# Mutating a nanobody against yeast HMF1

The starting design is a 125-residue nanobody that sits over the C-terminal tail of the yeast protein HMF1 and reaches onto the surface on either side. All structures and binding effects described here come from structure prediction, not from experiments.

Target sequence: MVQTVTWKDVEQQGNPLLSPAVKSNGHVFTSGCLGTDKNGKIPESLVEQTENAIRNLQKVLETSGSSLDKVLKVLLFISDASFVGEVNKVYGKYFKSKPSRSCVVVGFPNKAVKVEIECVAEFLPLSAKL

Starting nanobody: QVQLQESGGGLVQAGGSLRLSCAASGGTSSIVEMGWFRQAPGKEREFVAASMWKAPITYYADSVRGRFTISRDNAKNTVYLEMNSLKPEDTAVYYCAARALFPIGIGIKEEKVFWGQGTQVTVSS

Structure prediction before any mutation:
Amino acid sequence: MVQTVTWKDVEQQGNPLLSPAVKSNGHVFTSGCLGTDKNGKIPESLVEQTENAIRNLQKVLETSGSSLDKVLKVLLFISDASFVGEVNKVYGKYFKSKPSRSCVVVGFPNKAVKVEIECVAEFLPLSAKL
Amino acid sequence: QVQLQESGGGLVQAGGSLRLSCAASGGTSSIVEMGWFRQAPGKEREFVAASMWKAPITYYADSVRGRFTISRDNAKNTVYLEMNSLKPEDTAVYYCAARALFPIGIGIKEEKVFWGQGTQVTVSS
């Protein structure tokens, strides 16, 4: 059965055309998370955007009953190839489980965006424990 | 340490209703899911119902779907199980459970499951 996590559940304004996450068959599929701060603003710093994006992803996962260490697959989007090294330094602090990943350079609709991250993660709800 | 205290168990006739409560204390900010299990004499413990803590997403065992309703009161750190149309086969000790995620490093959480002491529900025919 498919269950939807709402923008209200993650305490964000969000985009009414999509959900922050969808849950099905022991998996969580997230939308892309940007490097927005608690006020919804995107800082200039690449490091700050990367940390914010990962923390925003973490909140979505935890609201969904999962966690960063349960991530199976990551899609990482950056706006410039030169960002890879610095982004990887931050990324490696958070993704200790070393999930599978693709990283690609893209154009973002908002020019201020340098990093966007999404994932597929697993979760083990109480119903699966015994 | 999360501590769980159940209440509301007792004796009820078949077709009757009962409401269980489970109040959580200690480390409750780490809770992501709460729910109920039951164990009848001579049987293994089985899942009954659960609710995510930060989203209104609920799960039910097939045997109780449509008869039992789980709900939560986040302000009181309490989960409820409303049991309607009770049958003798619902007789069991009902255990509250909480699934929690505790920080143990940057981006790393440790998952723990905490259990209550159980409350007896007896449905007479």
């Amino acid at each position: 059965m498919v269950q939807t996590v709402t923008w209200k559940d993650v305490e964000q304004q969000g985009n009414p055309l999509l959900s922050p996450a969808v849950k099905s068959n022991g998996h969580v599929f997230t939308s892309g998370c940007l490097g927005t701060d608690k006020n919804g603003k995107i800082p200039e710093s690449l490091v700050e955007q990367t940390e914010n994006a990962i923390r925003n992803l973490q909140k979505v996962l935890e609201t969904s009953g999962s966690s960063l260490d349960k991530v199976l697959k990551v899609l990482l989007f950056i706006s410039d190839a030169s960002f890879v090294g610095e982004v990887n330094k931050v990324y490696g602090k958070y993704f200790k489980s070393k999930p599978s990943r693709s990283c690609v350079v893209v154009g973002f609709p908002n020019k201020a965006v340098k990093v966007e991250i999404e994932c597929v993660a697993e979760f083990l709800p109480l119903s699966a424990k015994l | 340490q999360v501590q769980l205290q159940e209440s509301g168990g007792g004796l009820v006739q078949a077709g009757g209703s009962l409401r269980l409560s489970c109040a959580a204390s200690g480390g409750t900010s780490s809770i992501v899911e709460m729910g109920w299990f039951r164990q009848a004499p001579g049987k293994e413990r089985e899942f009954v119902a659960a609710s995510m803590w930060k989203a209104p997403i609920t799960y039910y065992a097939d045997s109780v779907r449509g008869r039992f309703t789980i709900s939560r009161d986040n302000a009181k750190n309490t989960v409820y199980l409303e049991m309607n149309s009770l049958k003798p086969e619902d007789t069991a000790v009902y255990y509250c459970a909480a699934r929690a995620l505790f920080p143990i490093g940057i981006g790393i959480k440790e998952e723990k499951v905490f259990w209550g002491q159980g409350t007896q529900v007896t449905v007479s025919s």

Residues are numbered sequentially along each chain, not by an antibody scheme. Target Leu126, in the tail, is surrounded by binder Glu33, Phe37, Phe47, Ala50, Ala97 and Arg99. CDR2 meets target Gln3, Asp9, Lys23 and Thr63, while CDR3 extends to target Glu62, Tyr94 and Lys96. Each candidate is compared with its parent, the best design up to that point.

## Candidate 1: Ile57 to Asp

Ile57 in CDR2 rests against target Gln3. With Asp there, predicted binding is reduced, and Ile stays. The candidate cannot be placed reliably, so the reason is a guess: a short, charged side chain may replace that nonpolar surface poorly.

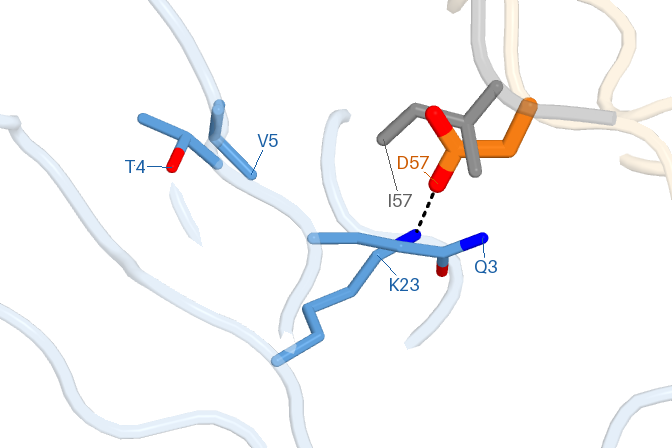
Ile57 to Asp, with the old side chain in gray, the new one in orange, and target Gln3, Thr4, Val5 and Lys23 in blue. Throughout, dashed lines are the polar contacts of just the one model drawn; the text follows the consensus of the predictions, so the two can differ.

## Candidate 2: Gly35 to Glu

Gly35 in CDR1 just grazes target Leu126. The Glu candidate ranks far lower and is dropped. No dependable complex emerges, but a carboxylate here would probably crowd the largely nonpolar pocket holding that leucine.

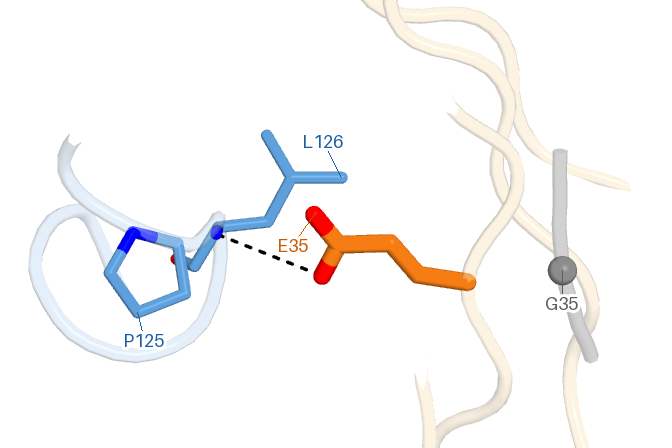
Gly35 to Glu, beside target Pro125 and Leu126.

## Candidate 3: Gly107 to Ile

In CDR3, Gly107 makes faint contact with target Gln58, Leu68, Asp69 and Tyr94. Ile is computed to be unfavorable, so the parent stands. The binding mode is uncertain, though a branched side chain may lack room or restrict the loop's backbone.

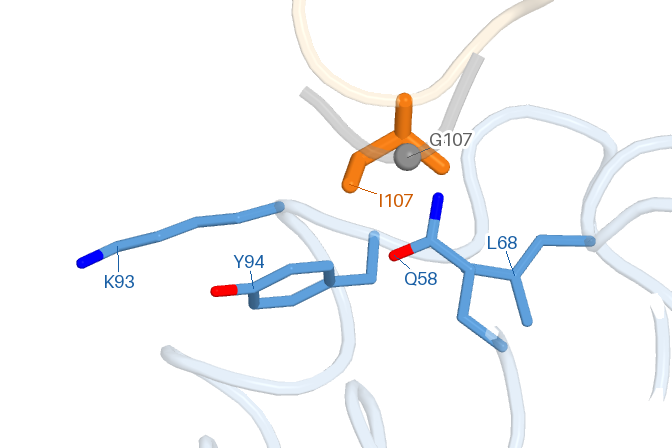
Gly107 to Ile, with target Gln58, Leu68, Lys93 and Tyr94.

## Candidate 4: Lys109 to Tyr

Lys109 in CDR3 lies against target Glu62 and forms a salt bridge with it. Tyr improves predicted binding, and this candidate becomes the parent.

Tyr109 hydrogen-bonds to target Gln58 and Glu62, rests on Ser67 and Asp69, and bonds to Asp69 through its backbone. Elsewhere, binder Val32 meets target Gly65, binder Leu101 meets target Ser66, and binder Glu111 forms a salt bridge with target Lys70. The ring likely covers more of this polar patch while its hydroxyl keeps a link to the acid.

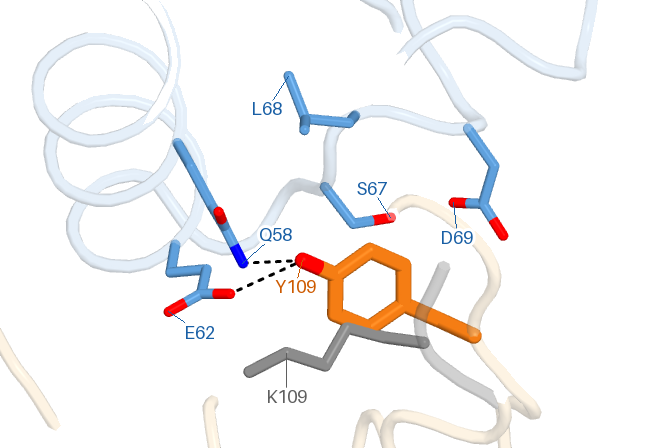
Lys109 to Tyr, among target Gln58, Glu62, Ser67, Leu68 and Asp69.

## Candidate 5: Gly107 to Val

Binder Gly107 now skims target Leu68, Asp69 and Tyr94. Predicted affinity is much lower with Val, and Gly is retained. There is no trustworthy pose to inspect, but Val branches next to the backbone as Ile does and may cause similar strain.

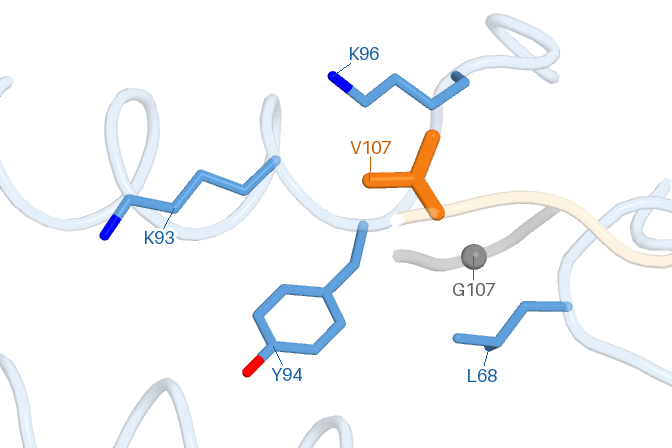
Gly107 to Val, laid onto the parent's pose near target Leu68, Lys93, Tyr94 and Lys96.

## Candidate 6: Leu101 to Met

Leu101 in CDR3 sits against target Ser66. Swapping it for Met sharply reduces predicted binding, so Leu remains. Met only brushes target Gly65, Ser66, Ser67 and Lys70, and binder Val32 loses target Gly65, although binder Gly107 gains a backbone hydrogen bond with target Asp69. The compact leucine probably seats this loop better than a flexible chain does.

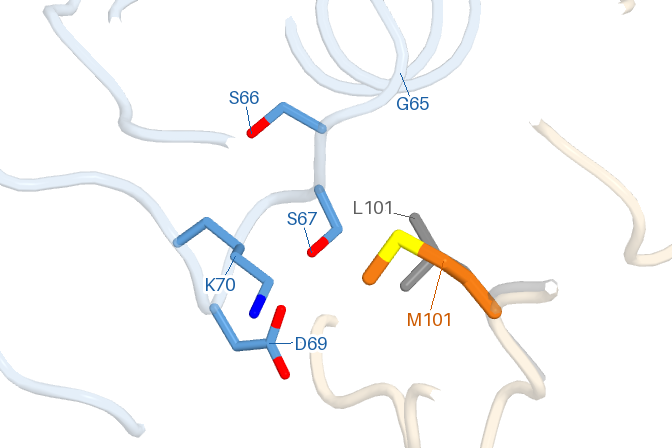
Leu101 to Met, near target Gly65, Ser66, Ser67, Asp69 and Lys70.

## Candidate 7: Glu33 to Ala

Glu33 in CDR1 touches target Pro125 and Leu126 and hydrogen-bonds to the Leu126 backbone. Truncation to Ala is computed to be strongly unfavorable and is not kept. The complex is too uncertain to read, but Ala cannot make that side-chain bond, which plausibly pins the tail in place.

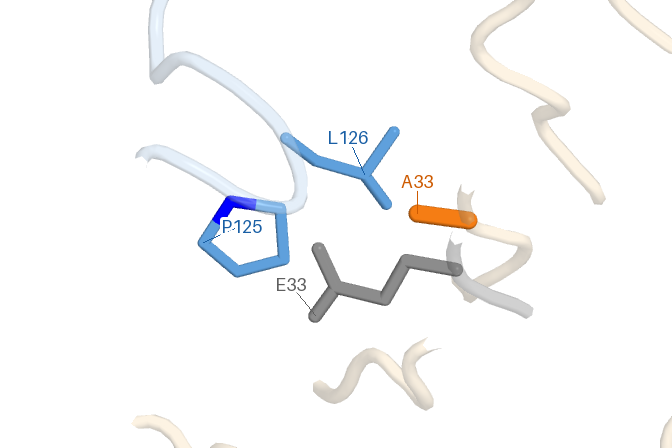
Glu33 to Ala, next to target Pro125 and Leu126.

## Candidate 8: Tyr109 to Met

Binder Tyr109 bonds to target Gln58, Glu62 and Asp69 and covers Ser67. The Met candidate ranks much lower, leaving Tyr in place. Met touches target Glu62 and Ser67 without those hydrogen bonds. The contacts that binder Val32, Leu101 and Glu111 gained with Tyr disappear, and a new backbone bond between binder Gly107 and target Asp69 apparently cannot compensate.

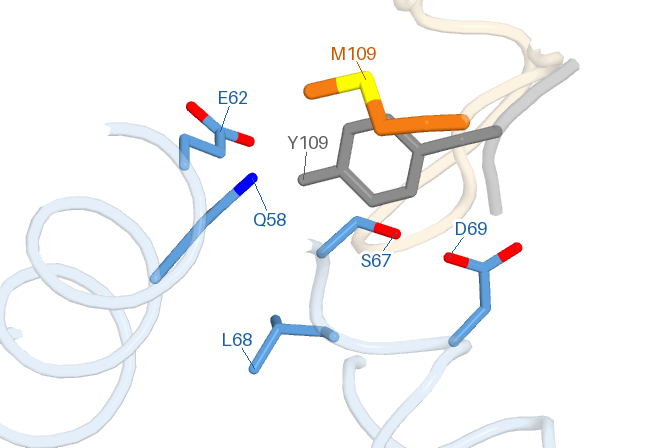
Tyr109 to Met, with target Gln58, Glu62, Ser67 and Asp69.

## Candidate 9: Gly107 to Ile

This mutation returns with Tyr109 present, where binder Gly107 lightly touches target Leu68, Asp69 and Tyr94. Predicted binding is greatly reduced, and the parent is kept. Again the placement is unresolved, which suggests that the nearby tyrosine does not help the loop accept Ile.

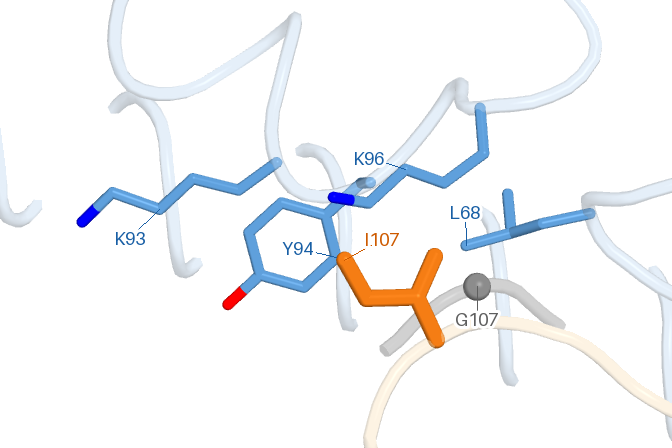
Gly107 to Ile, laid onto the parent's pose beside target Leu68, Lys93, Tyr94 and Lys96.

## Candidate 10: Tyr109 to Arg

Arg replaces the binder tyrosine that spans target Gln58, Glu62, Ser67 and Asp69. Predicted binding is essentially unchanged, and Tyr stays.

Arg forms a salt bridge with target Glu62 and leans on Ser67, while binder Leu101 loses target Ser66 and binder Glu111 loses target Lys70. The charge pair probably offsets the losses. The original Lys also pairs with target Glu62, so Arg may owe something to its broader reach across the patch.

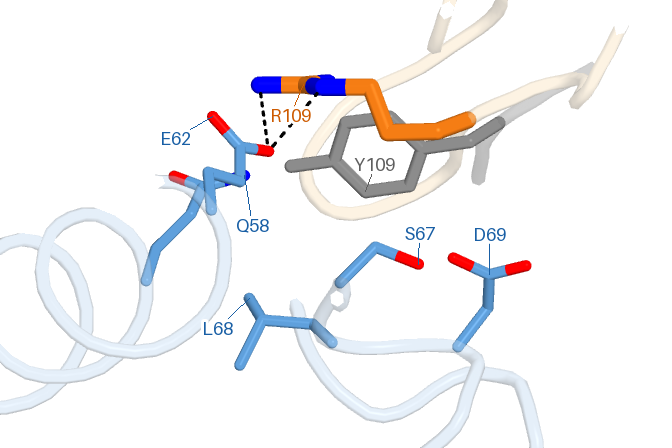
Tyr109 to Arg, facing target Gln58, Glu62, Ser67 and Asp69.

## Candidate 11: Tyr109 to Phe

This mutation removes only the hydroxyl through which binder Tyr109 bonds to target Gln58 and Glu62. Predicted affinity is lower, so Phe is not adopted. The ring contacts target Glu62, Ser67 and Asp69, and the backbone bond to Asp69 survives. That points to the hydroxyl as a contributor in its own right.

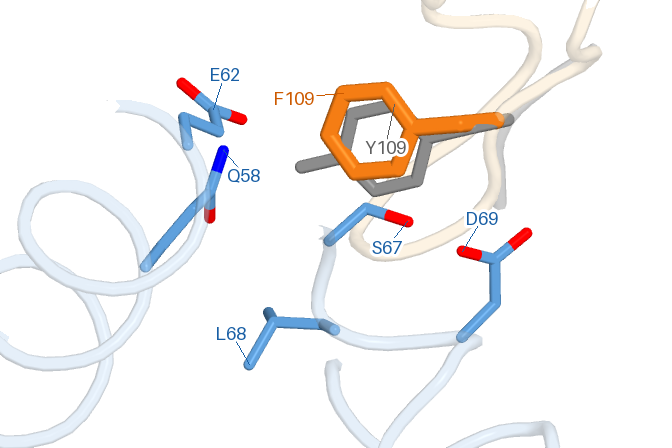
Tyr109 to Phe, alongside target Gln58, Glu62, Ser67 and Asp69.

## Candidate 12: Val113 to Ala

Val113 in CDR3 lies against target Lys129 in the tail. With Ala the design ranks far lower, and Val is retained. No reliable arrangement is predicted, and this modest contact hardly explains so large a drop. Val may also support the base of CDR3.

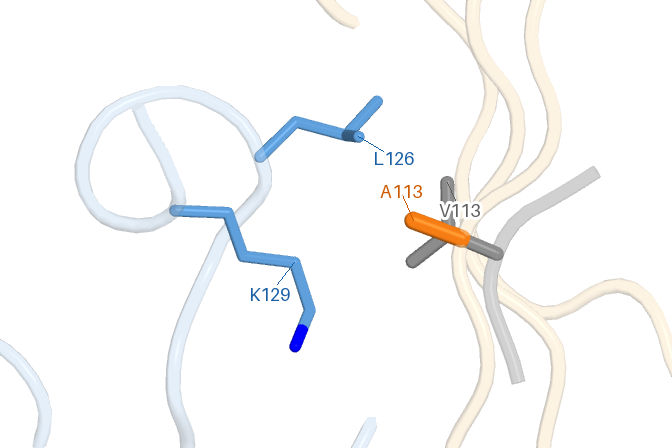
Val113 to Ala, near target Leu126 and Lys129.

## Candidate 13: Pro56 to Ser

Pro56 in CDR2 has only marginal contact with target Asp9. Ser is computed to be favorable and is carried forward. Its backbone hydrogen-bonds to target Asp9, and binder Val113 picks up target Leu126. Proline has no amide hydrogen to donate, so the gain likely comes from the backbone more than from the serine hydroxyl.

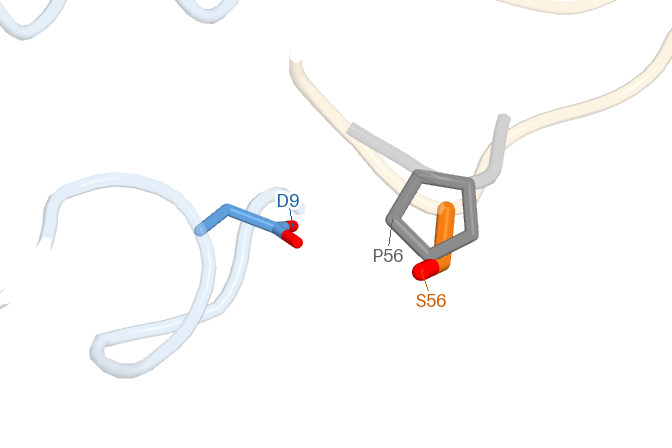
Pro56 to Ser, beside target Asp9.

## Candidate 14: Tyr59 to Thr

Tyr59 in CDR2 rests on target Gln3 and hydrogen-bonds to both Gln3 and Lys23. Predicted affinity is higher with Thr, making this the new parent. Thr keeps only the hydrogen bond to target Gln3, while binder Phe37 gains target Lys129 and binder Val113 loses target Leu126. These contacts do not clearly explain the gain, though a smaller residue may let the tail settle differently.

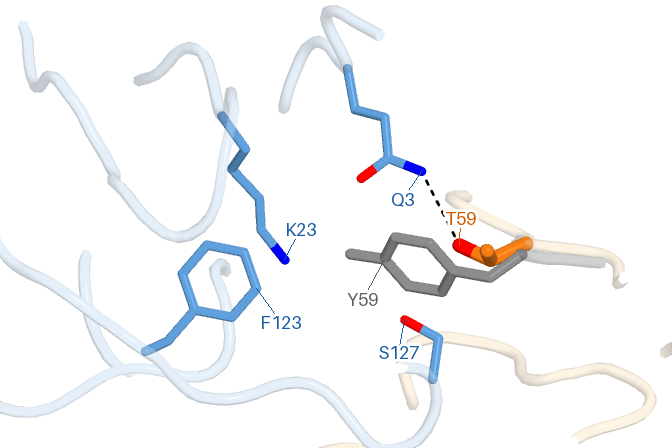
Tyr59 to Thr, with target Gln3, Lys23, Phe123 and Ser127.

## Candidate 15: Tyr109 to Leu

Binder Tyr109 still bonds to target Gln58, Glu62 and Asp69 in this parent. Leu reduces predicted binding severely and is discarded. It touches target Glu62 and Ser67 without hydrogen bonds, and binder Leu101 and Glu111 lose target Ser66 and Lys70, respectively. As with Met, binder Gly107 gains a backbone bond to target Asp69. An aliphatic chain seems ill suited here, offering neither a flat ring nor a polar tip.

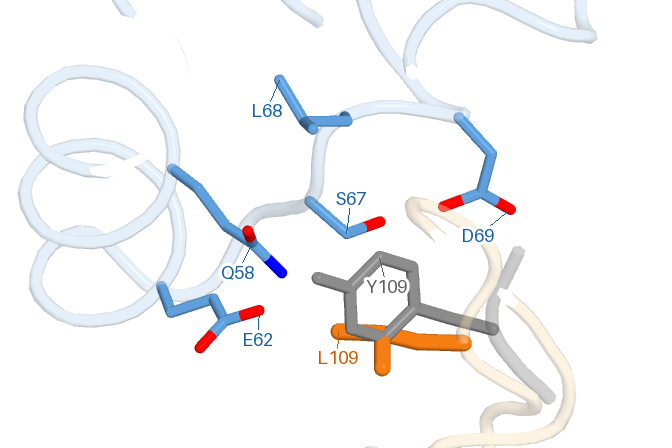
Tyr109 to Leu, among target Gln58, Glu62, Ser67 and Asp69.

## Candidate 16: Gly107 to Val

With Ser56 and Thr59 present, binder Gly107 still only grazes target Leu68, Asp69 and Tyr94. The Val candidate ranks much lower, so Gly stays. Val nestles against target Leu68 and Tyr94, and binder Arg99 gains packing with target Leu124. However, binder Ile106 loses target Tyr94 and binder Lys54 loses target Thr63. The added bulk appears to make its contacts by displacing others.

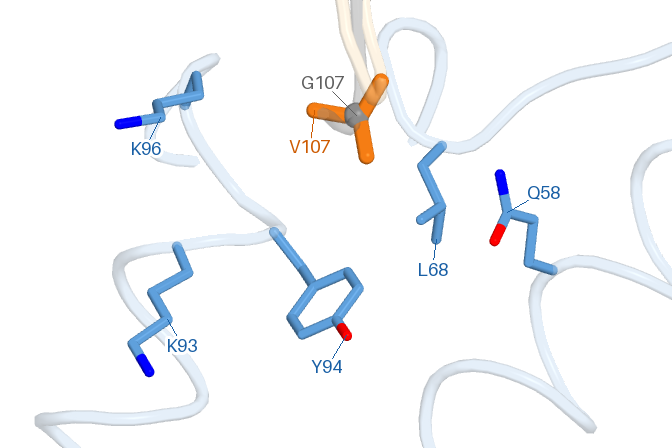
Gly107 to Val, with target Gln58, Leu68, Lys93, Tyr94 and Lys96.

## The resulting design

Candidate 14 is the best overall. It combines Lys109 to Tyr, Pro56 to Ser and Tyr59 to Thr, ranks far higher than the start, and has a confidently predicted interface.

Final nanobody: QVQLQESGGGLVQAGGSLRLSCAASGGTSSIVEMGWFRQAPGKEREFVAASMWKASITTYADSVRGRFTISRDNAKNTVYLEMNSLKPEDTAVYYCAARALFPIGIGIYEEKVFWGQGTQVTVSS

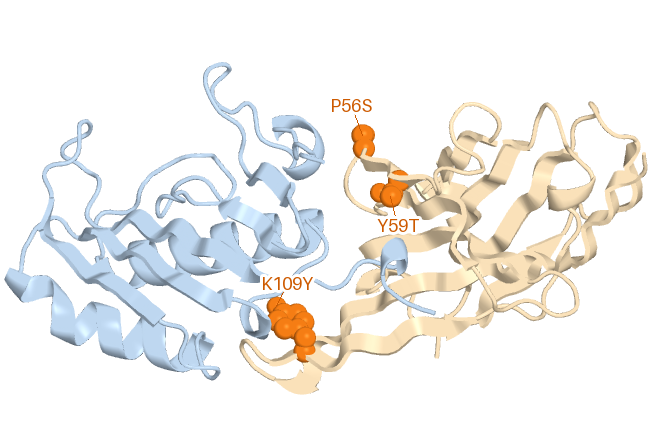
The whole complex, with the target in pale blue, the binder in pale orange, and binder Ser56, Thr59 and Tyr109 as orange spheres.

## What HMF1 wants from a binder

The predictions favor an enclosed pocket for target Leu126, lined by binder Phe37, Phe47, Ala50, Ala97 and Arg99. Binder Glu33 holds the tail's backbone, and Val113 sits against target Lys129.

Across target Gln58 to Lys70, they favor Leu at binder position 101 and a large side chain with a polar tip at 109, where Tyr and Arg rank about equally. In CDR2, they favor a free backbone amide at 56, nonpolar Ile over Asp at 57, and small, polar Thr over Tyr at 59.

The binder changes to avoid, by these predictions, are Glu at 35, branched residues at 107, Met at 101, nonpolar replacements at 109, and trimming 33 or 113 to Ala. Gly35 and Gly107 show why sparse contact does not make a position free to mutate: the space or flexibility they provide may be part of the fit.